The target is a thioesterase-like protein.

Target sequence: MSGLVKFRQRVRPEWIDYNGHLSEAYYVLVFGFATDAVMDQLGLDETYRTETGCSLYTVEAHVRYLREVPPDSELVVTTRIVGGGPKKLRLCHEMVVEGVLVSTEEILALHVDSARGRSAPFPEKVAARIAELTEEPPEYAGRAIG

Starting antibody Fv, with heavy and light chains each numbered sequentially: VH: QVQLQQSGAELVRPGTSVKISCKASGYIFKLGWMGWVKQRPGHGLEWIGDILIFSSRTNYNEKFKGKATLTADTSSSTAYMQLSSLTSEDSAVYFCATHVYREEYWGQGTTLTVSS VL: DIQMTQSSSSFSVSLGDRTTITCKASEDVYGYVAWFQQKPGNAPRLLISGASRLQTGVPSRFSGSGSGKDYTLSITSLQTEDVATYYCQQDYDFTTTFGGGTKLEIK

The two are predicted to dock like this:
Amino acid sequence: MSGLVKFRQRVRPEWIDYNGHLSEAYYVLVFGFATDAVMDQLGLDETYRTETGCSLYTVEAHVRYLREVPPDSELVVTTRIVGGGPKKLRLCHEMVVEGVLVSTEEILALHVDSARGRSAPFPEKVAARIAELTEEPPEYAGRAIG
Amino acid sequence: QVQLQQSGAELVRPGTSVKISCKASGYIFKLGWMGWVKQRPGHGLEWIGDILIFSSRTNYNEKFKGKATLTADTSSSTAYMQLSSLTSEDSAVYFCATHVYREEYWGQGTTLTVSS
Amino acid sequence: DIQMTQSSSSFSVSLGDRTTITCKASEDVYGYVAWFQQKPGNAPRLLISGASRLQTGVPSRFSGSGSGKDYTLSITSLQTEDVATYYCQQDYDFTTTFGGGTKLEIK
């Protein structure tokens, strides 16, 4: 079993702002899709949410906008699991367009039992999968904005 | 204008290591990606691996895991490939290459000769 | 790893003729295929990316097509400067792979 798979998304024309580049909001949308793909790989999919009433909620994010993205670009997002805890997951996403790093996103997510309105530990199978896939964070991770 | 300048030819003995450099200019190196390719005489091209400079994230062809190590130094805008435990099978021309969006750039190649 | 197979290692083709070079992937690569030209003593040159996108400065007599596992580079009206070795490459997976190459000669 290799690590987490690439997430690929072609920029849609309606995502381009009046300056001719990918609008700020759509970087975050695509990172959201990448997070969903990771959740599916971890077994935290729709079936899991329906059967358990638990889901993963993003509670913090730090986005870096490093380069503009032209129209009709293909976005490739790779993701690392870089930590967390029994109830938490930390991800680093890196967005690349044809050899150029254009954005990063670090997120902290919390595993929540909706019926109880509280955080809850990951099930053993999910926790084991997370541990297997956890990597060292990149050097830039955890730095303050600015 | 983008340029990739590789270090010169190497003649080395089996069992040693060598470090090949690829100095980049004309683009934002720290946001870039660098790939490495092997070509033996009379053989095709083999992808060795690549590195995303900002995070040092590497991907290797399984054949080259343990053989090649990819690194980069942003202060000098230089990517490196170290080859270890050299054998005659490692004698080849080695290229670095990058993409800057839809444009692709290659180094001139570095010839490595491993001779007993 | 995804294997890329070029079934012919060489062709002899008449000047001005049309030729095609084929490449078969061991798995679906969803059009993430590139074609390179290499002349002796030089680095490879990218001709086609994304199966069919012609690179800037590449003559329009070159074209690419294909889907799934099967991809083709076409050269119409072959010229003397087209004598080279041609490689396909998949870039769908983390592990990029090249085909074995096809050498074109003019006769």

All structures and binding outcomes here come from computational prediction rather than measurement.

Problem: How does heavy Gly32→Ser affect predicted recognition of the target?

Solution: Predicted recognition suffers badly, so the starting design remains the running best. In this CDR-H1 position, glycine and serine both merely graze target Gly99. The losses appear in CDR-H2, where heavy Leu52 leaves target Glu94 and heavy Ser55 loses its hydrogen bond to target Arg80. Serine may shift the neighbouring loop, though its own contacts do not show how.

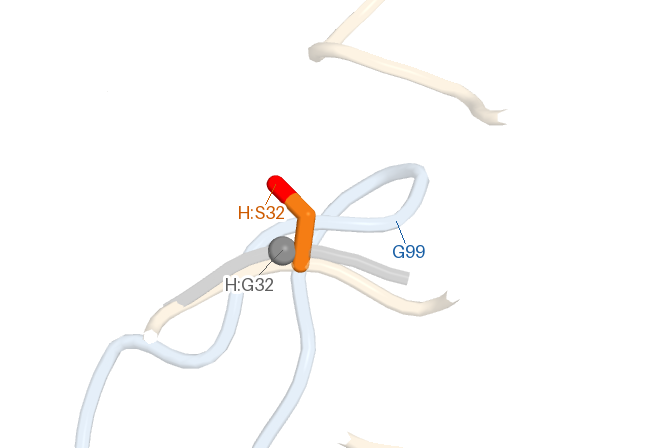
Heavy Gly32→Ser beside target Gly99, with the old residue in gray, the new in orange and the target in blue. Throughout, dashed lines are the polar contacts of just the one model drawn; the text counts only contacts that most of the models share.

Problem: Is the light Phe94→Asp variant predicted to bind less well than the running best?

Solution: Yes, far less well in the model. The CDR-L3 phenylalanine rests against target Val5, Lys6 and Thr78, whereas the aspartate variant cannot be placed reliably. Burying a carboxylate on this partly nonpolar patch may be costly, even with a lysine nearby.

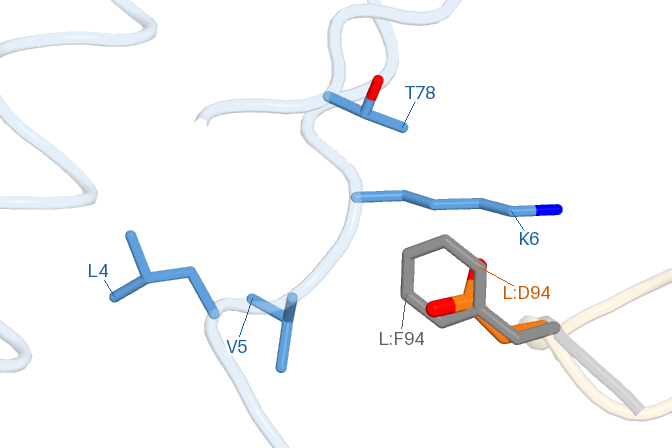
Light Phe94→Asp, overlaid on the earlier pose, with target Leu4, Val5, Lys6 and Thr78.

Problem: Does light Tyr92→Trp improve modelled binding, or is it a liability?

Solution: Neither; it is predicted to be neutral and is not kept. Both CDR-L3 residues make a backbone hydrogen bond with target Arg8. The larger tryptophan ring also lies against that arginine, but the added contact brings no clear benefit.

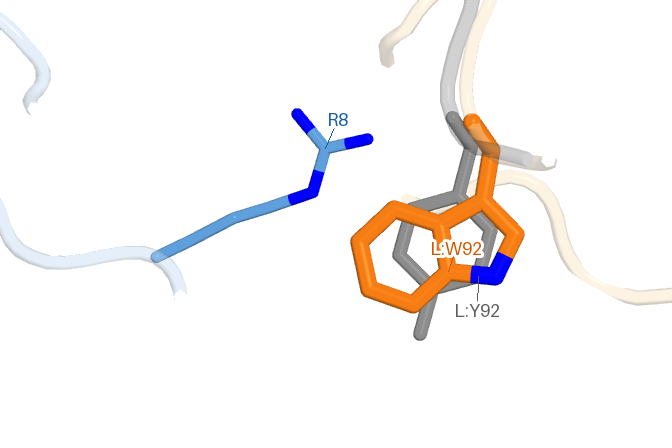
Light Tyr92→Trp beside target Arg8.

Problem: Is the heavy Gly32→Tyr/heavy Tyr101→Ile/heavy Arg102→Tyr/light Phe94→Leu variant worth pursuing?

Solution: No, it is predicted to bind far worse, with no dependable docking position. In the running best, CDR-H3 holds a target turn: heavy Tyr101 covers target Val97 and Val100 and bonds backbone to backbone with target Glu98, which also forms a salt bridge with heavy Arg102. The variant removes that ring and that charge, adds bulk near target Gly99 and shrinks light Phe94. Any of these could contribute.

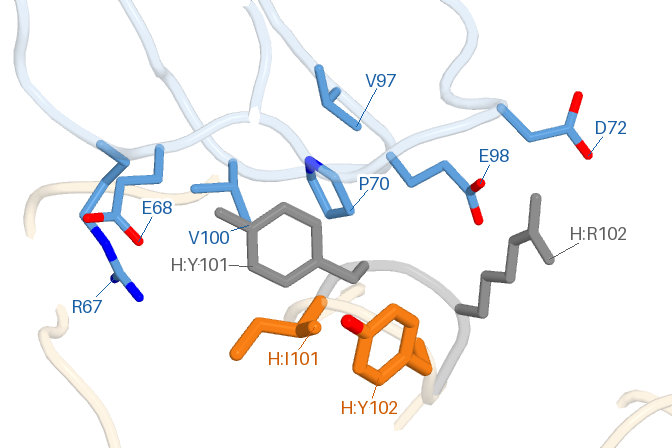
Heavy Tyr101→Ile/heavy Arg102→Tyr, overlaid on the earlier pose, near target Val97, Glu98 and Val100.

Problem: Suppose heavy Ser55→Pro/heavy Arg57→Tyr/heavy Arg102→Lys/light Asp91→Asn is introduced. What happens to binding?

Solution: Predicted binding decreases sharply, and the new contacts are too uncertain to read. Beforehand, heavy Ser55 hydrogen-bonds to target Arg80 and Glu94, while heavy Arg57 pairs with target Glu135. Proline lacks the serine's hydroxyl, and tyrosine lacks the arginine's charge. The edits to heavy Arg102, facing target Glu98, and light Asp91, facing target Arg8, look milder but cannot be cleared of blame.

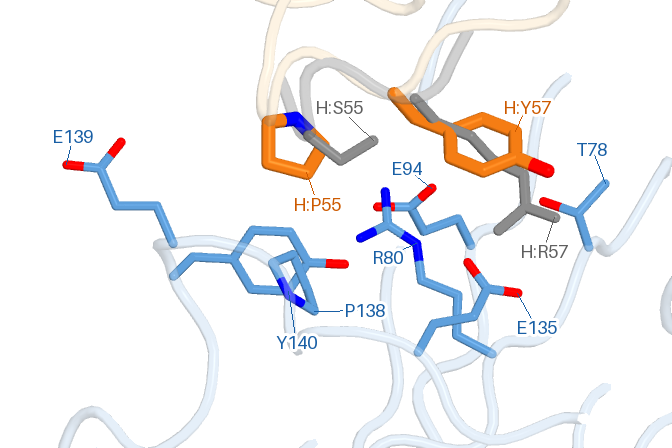
Heavy Ser55→Pro/heavy Arg57→Tyr, overlaid on the earlier pose, near target Arg80, Glu94 and Glu135.

Problem: The claim is that heavy Leu31→Phe/heavy Ser55→Phe/heavy Tyr101→Val/light Asp93→Tyr makes a better predicted binder than the running best. Agree or disagree?

Solution: Disagree; modelled binding is far worse, and no trustworthy complex emerges. Rings replace heavy Leu31 beside target Leu66, heavy Ser55 beside target Arg80 and Glu94, and light Asp93 at the edge of target Lys6. Meanwhile, heavy Val101 offers less surface to target Val97 and Val100. Crowding and lost contacts are both plausible causes.

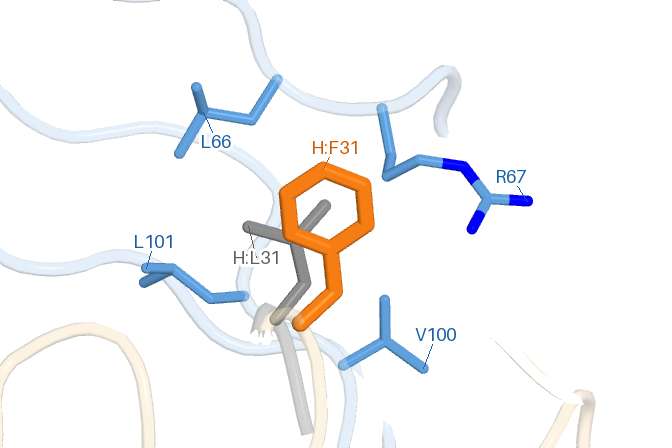
Heavy Leu31→Phe, overlaid on the earlier pose, with target Leu66, Arg67, Val100 and Leu101.

Problem: What does heavy Leu31→Val/heavy His99→Ser/heavy Tyr101→Asn/light Phe94→Gln do to recognition?

Solution: Predicted recognition suffers greatly, leaving the binder's placement unresolved. Heavy His99 only brushes the target, but heavy Leu31, heavy Tyr101 and light Phe94 all cover nonpolar side chains, including target Leu66, Val97 and Val5 respectively. Making all three smaller or more polar probably strips away too much hydrophobic contact.

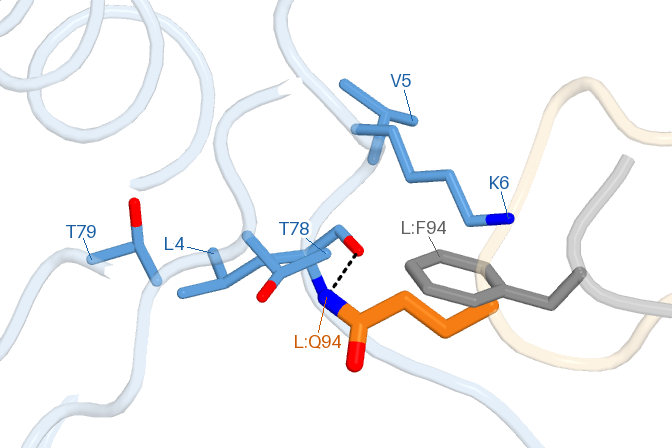
Light Phe94→Gln with target Leu4, Val5, Lys6 and Thr78.

Problem: Is the light Phe94→Asn variant expected to bind less well than the running best?

Solution: No, about as well in the prediction, though phenylalanine stays. Asparagine gives up the ring's contacts with target Val5, Lys6 and Thr78 and hydrogen-bonds to the backbone of target Leu4. Light Asp91 also gains a salt bridge to target Lys6, so polar contacts seem to compensate. Since the similarly sized aspartate fares so poorly here, its charge is the likely trouble.

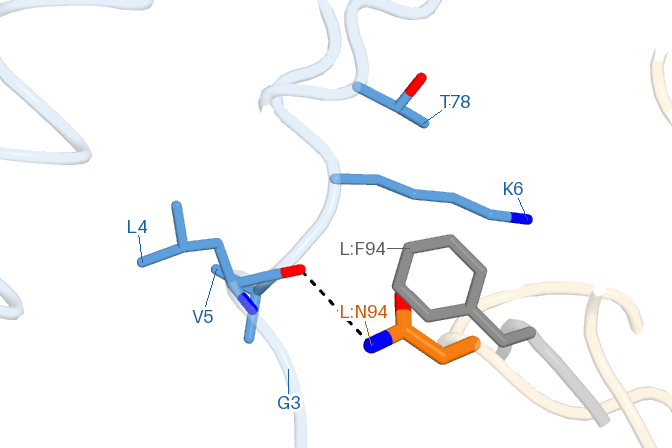
Light Phe94→Asn with target Leu4, Val5, Lys6 and Thr78.

Problem: Is heavy His99→Asn a help to modelled binding or a liability?

Solution: Neither; the prediction is about level, and the edit is set aside. Both CDR-H3 residues only skim target Glu98 and Gly99. Elsewhere, light Asp91 gains a salt bridge to target Lys6, while heavy Trp33 loses its backbone bond to target Gly99 and heavy Leu52 leaves target Val96. These shifts may roughly cancel.

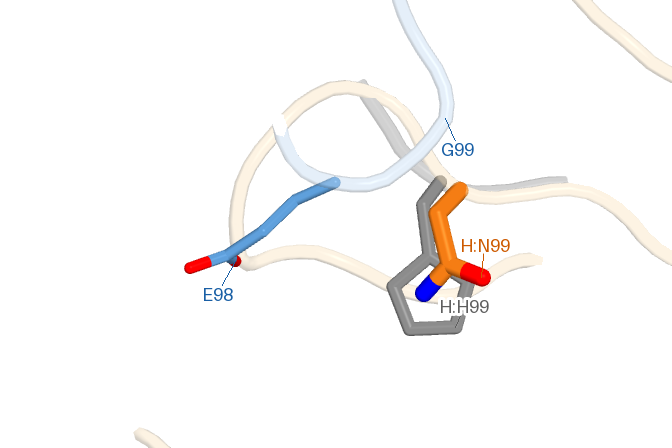
Heavy His99→Asn beside target Glu98 and Gly99.

Problem: Is heavy Ile28→Val/heavy Leu31→Tyr/light Tyr32→Gly/light Arg53→Tyr worth taking further?

Solution: No, computed binding is far worse, and the model finds no convincing fit. Glycine removes the light Tyr32 ring that lies against target Arg8 and Glu74, along with its hydrogen bond to the latter. Tyrosine cannot reproduce the salt bridge from light Arg53 to target Glu98. The heavy edits also alter residues touching target Arg67, so the cause cannot be isolated.

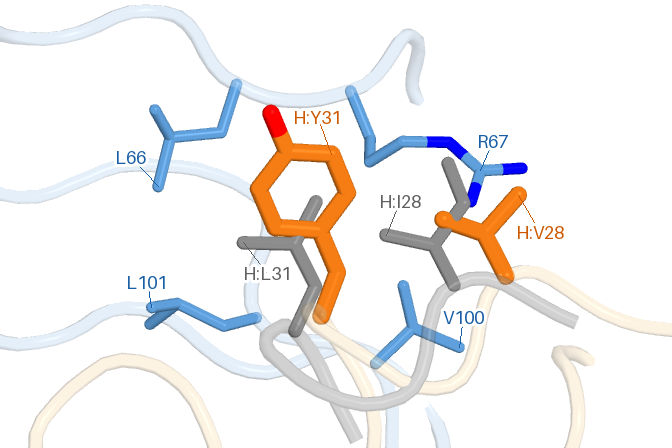
Heavy Ile28→Val/heavy Leu31→Tyr with target Leu66, Arg67, Val100 and Leu101.

Problem: If light Arg53→Asn goes in, what happens to binding?

Solution: Predicted binding decreases. The CDR-L2 arginine forms a salt bridge with target Glu98, while the shorter, neutral asparagine makes no lasting target contact. Positive charge and reach appear useful here, even though heavy Arg102 engages the same glutamate.

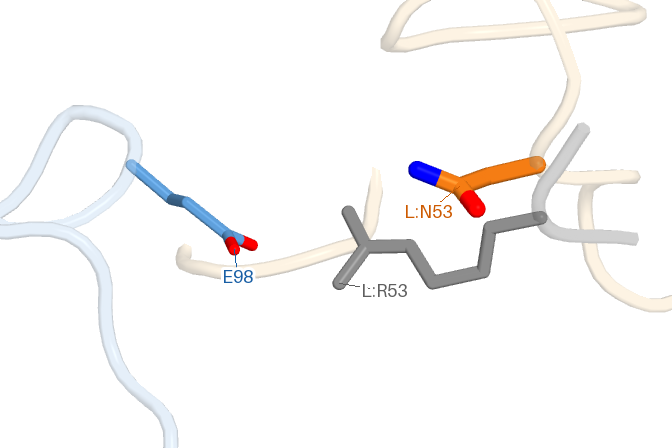
Light Arg53→Asn with target Glu98.

Problem: Agree or disagree that heavy Leu31→Phe alone makes a better predicted binder than the running best?

Solution: Disagree; it is predicted to be about equal, so leucine stays. Phenylalanine preserves the CDR-H1 contacts with target Leu66 and Arg67 and the backbone hydrogen bond to target Leu101, although it no longer nestles against that leucine. This edit by itself therefore does not explain the large drop in the earlier variant containing it.

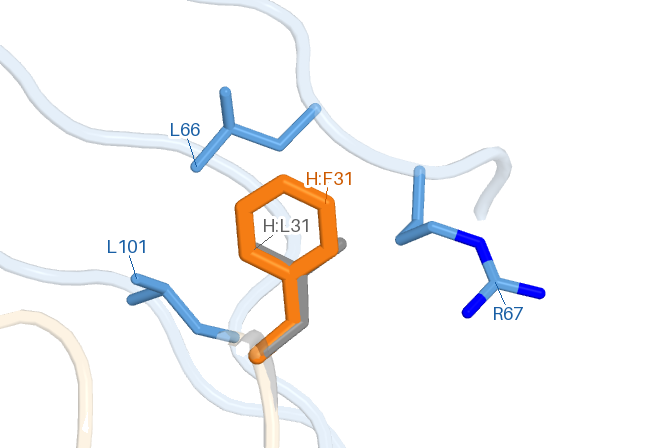
Heavy Leu31→Phe with target Leu66, Arg67 and Leu101.

Problem: How does heavy Trp33→Ile change the binder's recognition of the target?

Solution: Predicted recognition improves, and this variant becomes the running best. Like tryptophan, the CDR-H1 isoleucine touches target Gly99 and shares a backbone hydrogen bond with it. It also takes over contact with target Val96 from heavy Leu52, and light Asp93 gains a backbone hydrogen bond to target Lys6. A compact, branched side chain may fit beside the target valine better than a broad ring does.

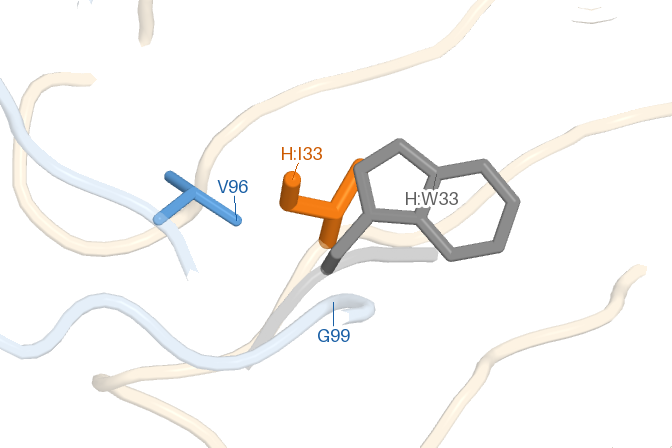
Heavy Trp33→Ile with target Val96 and Gly99.

Problem: Does heavy Ser55→His/heavy Asn59→Ser/heavy Arg102→Lys/light Tyr32→Trp bind less well than the running best in the model?

Solution: Yes, predicted binding is far weaker. Heavy His55 keeps a hydrogen bond to target Glu94 but loses the one to target Arg80. Heavy Lys102 makes a backbone hydrogen bond to target Glu98 in place of the salt bridge. Light Trp32 reaches target Val76 but gives up the hydrogen bond to target Glu74, and heavy position 59 has no stable contact either way.

CDR-H1 also loses contacts with target Arg67, Gly99 and Leu101. New salt bridges, from heavy Arg57 to target Glu94 and light Asp91 to target Lys6, apparently cannot offset such widespread losses.

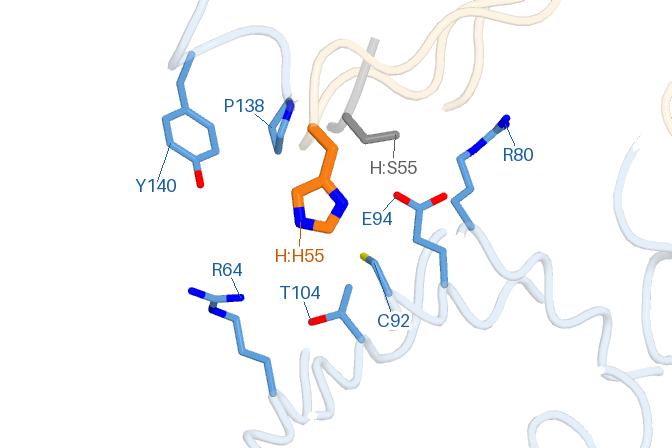
Heavy Ser55→His with target Arg80, Glu94, Thr104 and Tyr140.

Problem: Does heavy Ile28→Asp/heavy Gly32→Ile/heavy Arg57→Asn/heavy His99→Lys improve modelled binding, or is it a liability?

Solution: It improves predicted binding, and all four edits join heavy Ile33 in the running best. Heavy Asp28 turns a simple contact with target Arg67 into a salt bridge. Heavy Asn57 still touches target Arg80 but removes the close pairing of positive charges, at the cost of a salt bridge to target Glu135. Heavy Lys99 settles against target Glu98, which histidine only brushes.

Heavy Ile32 still just grazes target Gly99, so glycine is not essential in this setting. Heavy Tyr27 gains contact with target Val100, while heavy Ile33 lets go of target Gly99 and heavy Leu31 loses its packing against target Leu101. Better charge matching is a plausible explanation, but no single edit can take the credit.

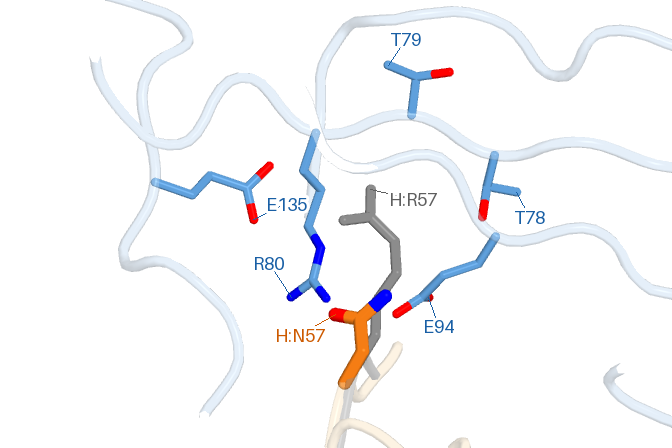
Heavy Arg57→Asn with target Arg80, Glu94 and Glu135.

Problem: Is the heavy Phe54→Ile/heavy Tyr101→Ile/light Asp93→Thr/light Phe94→Arg variant worth pursuing?

Solution: No, it is expected to bind far worse, and its bound position is uncertain. In the running best, heavy Phe54 sits among target Arg64, Leu66, Leu101, Thr104 and Tyr140. That ring disappears together with those of heavy Tyr101 and light Phe94. The light edits also remove a negative charge and add a positive one near target Lys6, so repulsion may compound the lost packing.

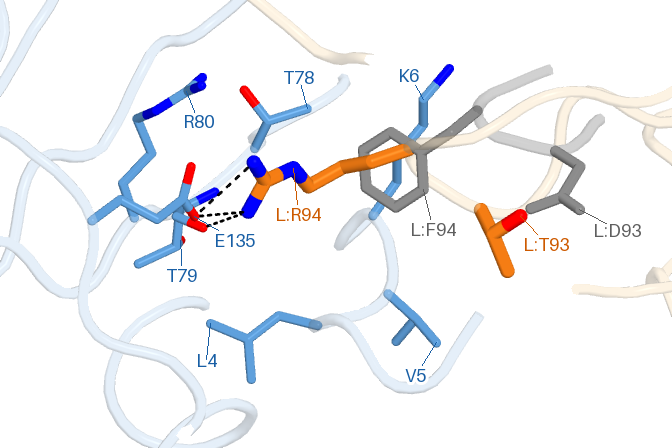
Light Asp93→Thr/light Phe94→Arg with target Leu4, Val5, Lys6 and Thr78.

Problem: What happens to binding when light Tyr32→His is introduced?

Solution: Predicted binding stays about the same, and tyrosine is retained. In CDR-L1, tyrosine lies against target Arg8 and Glu74 and hydrogen-bonds to the glutamate. Histidine hydrogen-bonds to both but rests only against the arginine. A smaller polar ring seems able to do much the same job.

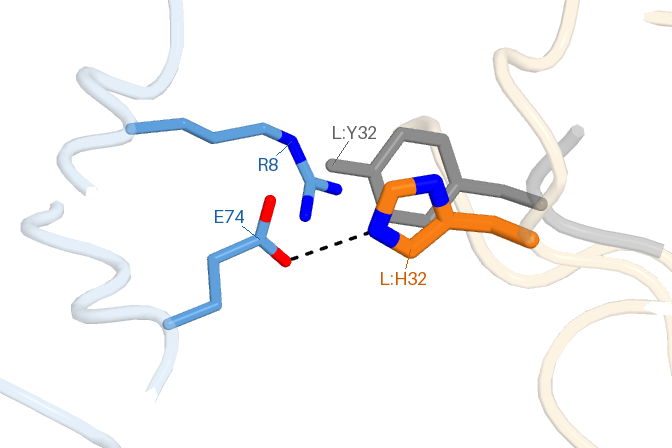
Light Tyr32→His with target Arg8 and Glu74.

The best design overall carries heavy Ile28→Asp/Gly32→Ile/Trp33→Ile/Arg57→Asn/His99→Lys and an unchanged light chain. It is predicted to bind far better than the start, with a confidently modelled interface.

Final sequence: VH: QVQLQQSGAELVRPGTSVKISCKASGYDFKLIIMGWVKQRPGHGLEWIGDILIFSSNTNYNEKFKGKATLTADTSSSTAYMQLSSLTSEDSAVYFCATKVYREEYWGQGTTLTVSS VL: DIQMTQSSSSFSVSLGDRTTITCKASEDVYGYVAWFQQKPGNAPRLLISGASRLQTGVPSRFSGSGSGKDYTLSITSLQTEDVATYYCQQDYDFTTTFGGGTKLEIK

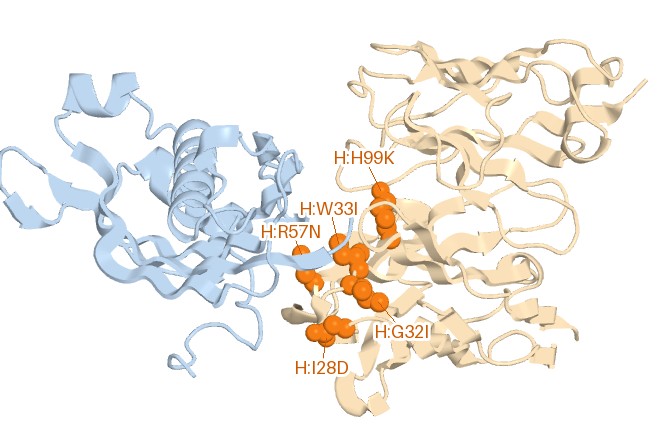
The final complex, with the target in pale blue, the binder in pale orange and side chains that differ from the start as orange spheres.

The predictions favor a binder that covers the target's nonpolar strand residues and matches the charges around them. Aromatic heavy Phe54 sits by target Leu66, Leu101 and Tyr140, and heavy Tyr101 covers target Val97 and Val100, although neither is edited alone. Heavy position 33 does better with isoleucine than tryptophan beside target Val96, while heavy position 31 accepts leucine or phenylalanine.

Around that core, the favored design meets target Glu98 with positive side chains at light 53, heavy 99 and heavy 102, with the clearest evidence for light Arg53. It also has an acid at heavy 28 facing target Arg67 and a neutral residue at heavy 57 beside target Arg80, both supported only as part of a group. Small, polar heavy Ser55 bonds to target Glu94. The light chain allows tyrosine or histidine at 32, tyrosine or tryptophan at 92, and phenylalanine or asparagine at 94.

The predictions argue against aspartate at light 94, serine at heavy 32, losing the light Arg53 salt bridge, and replacing several of the interface's rings and polar partners at once.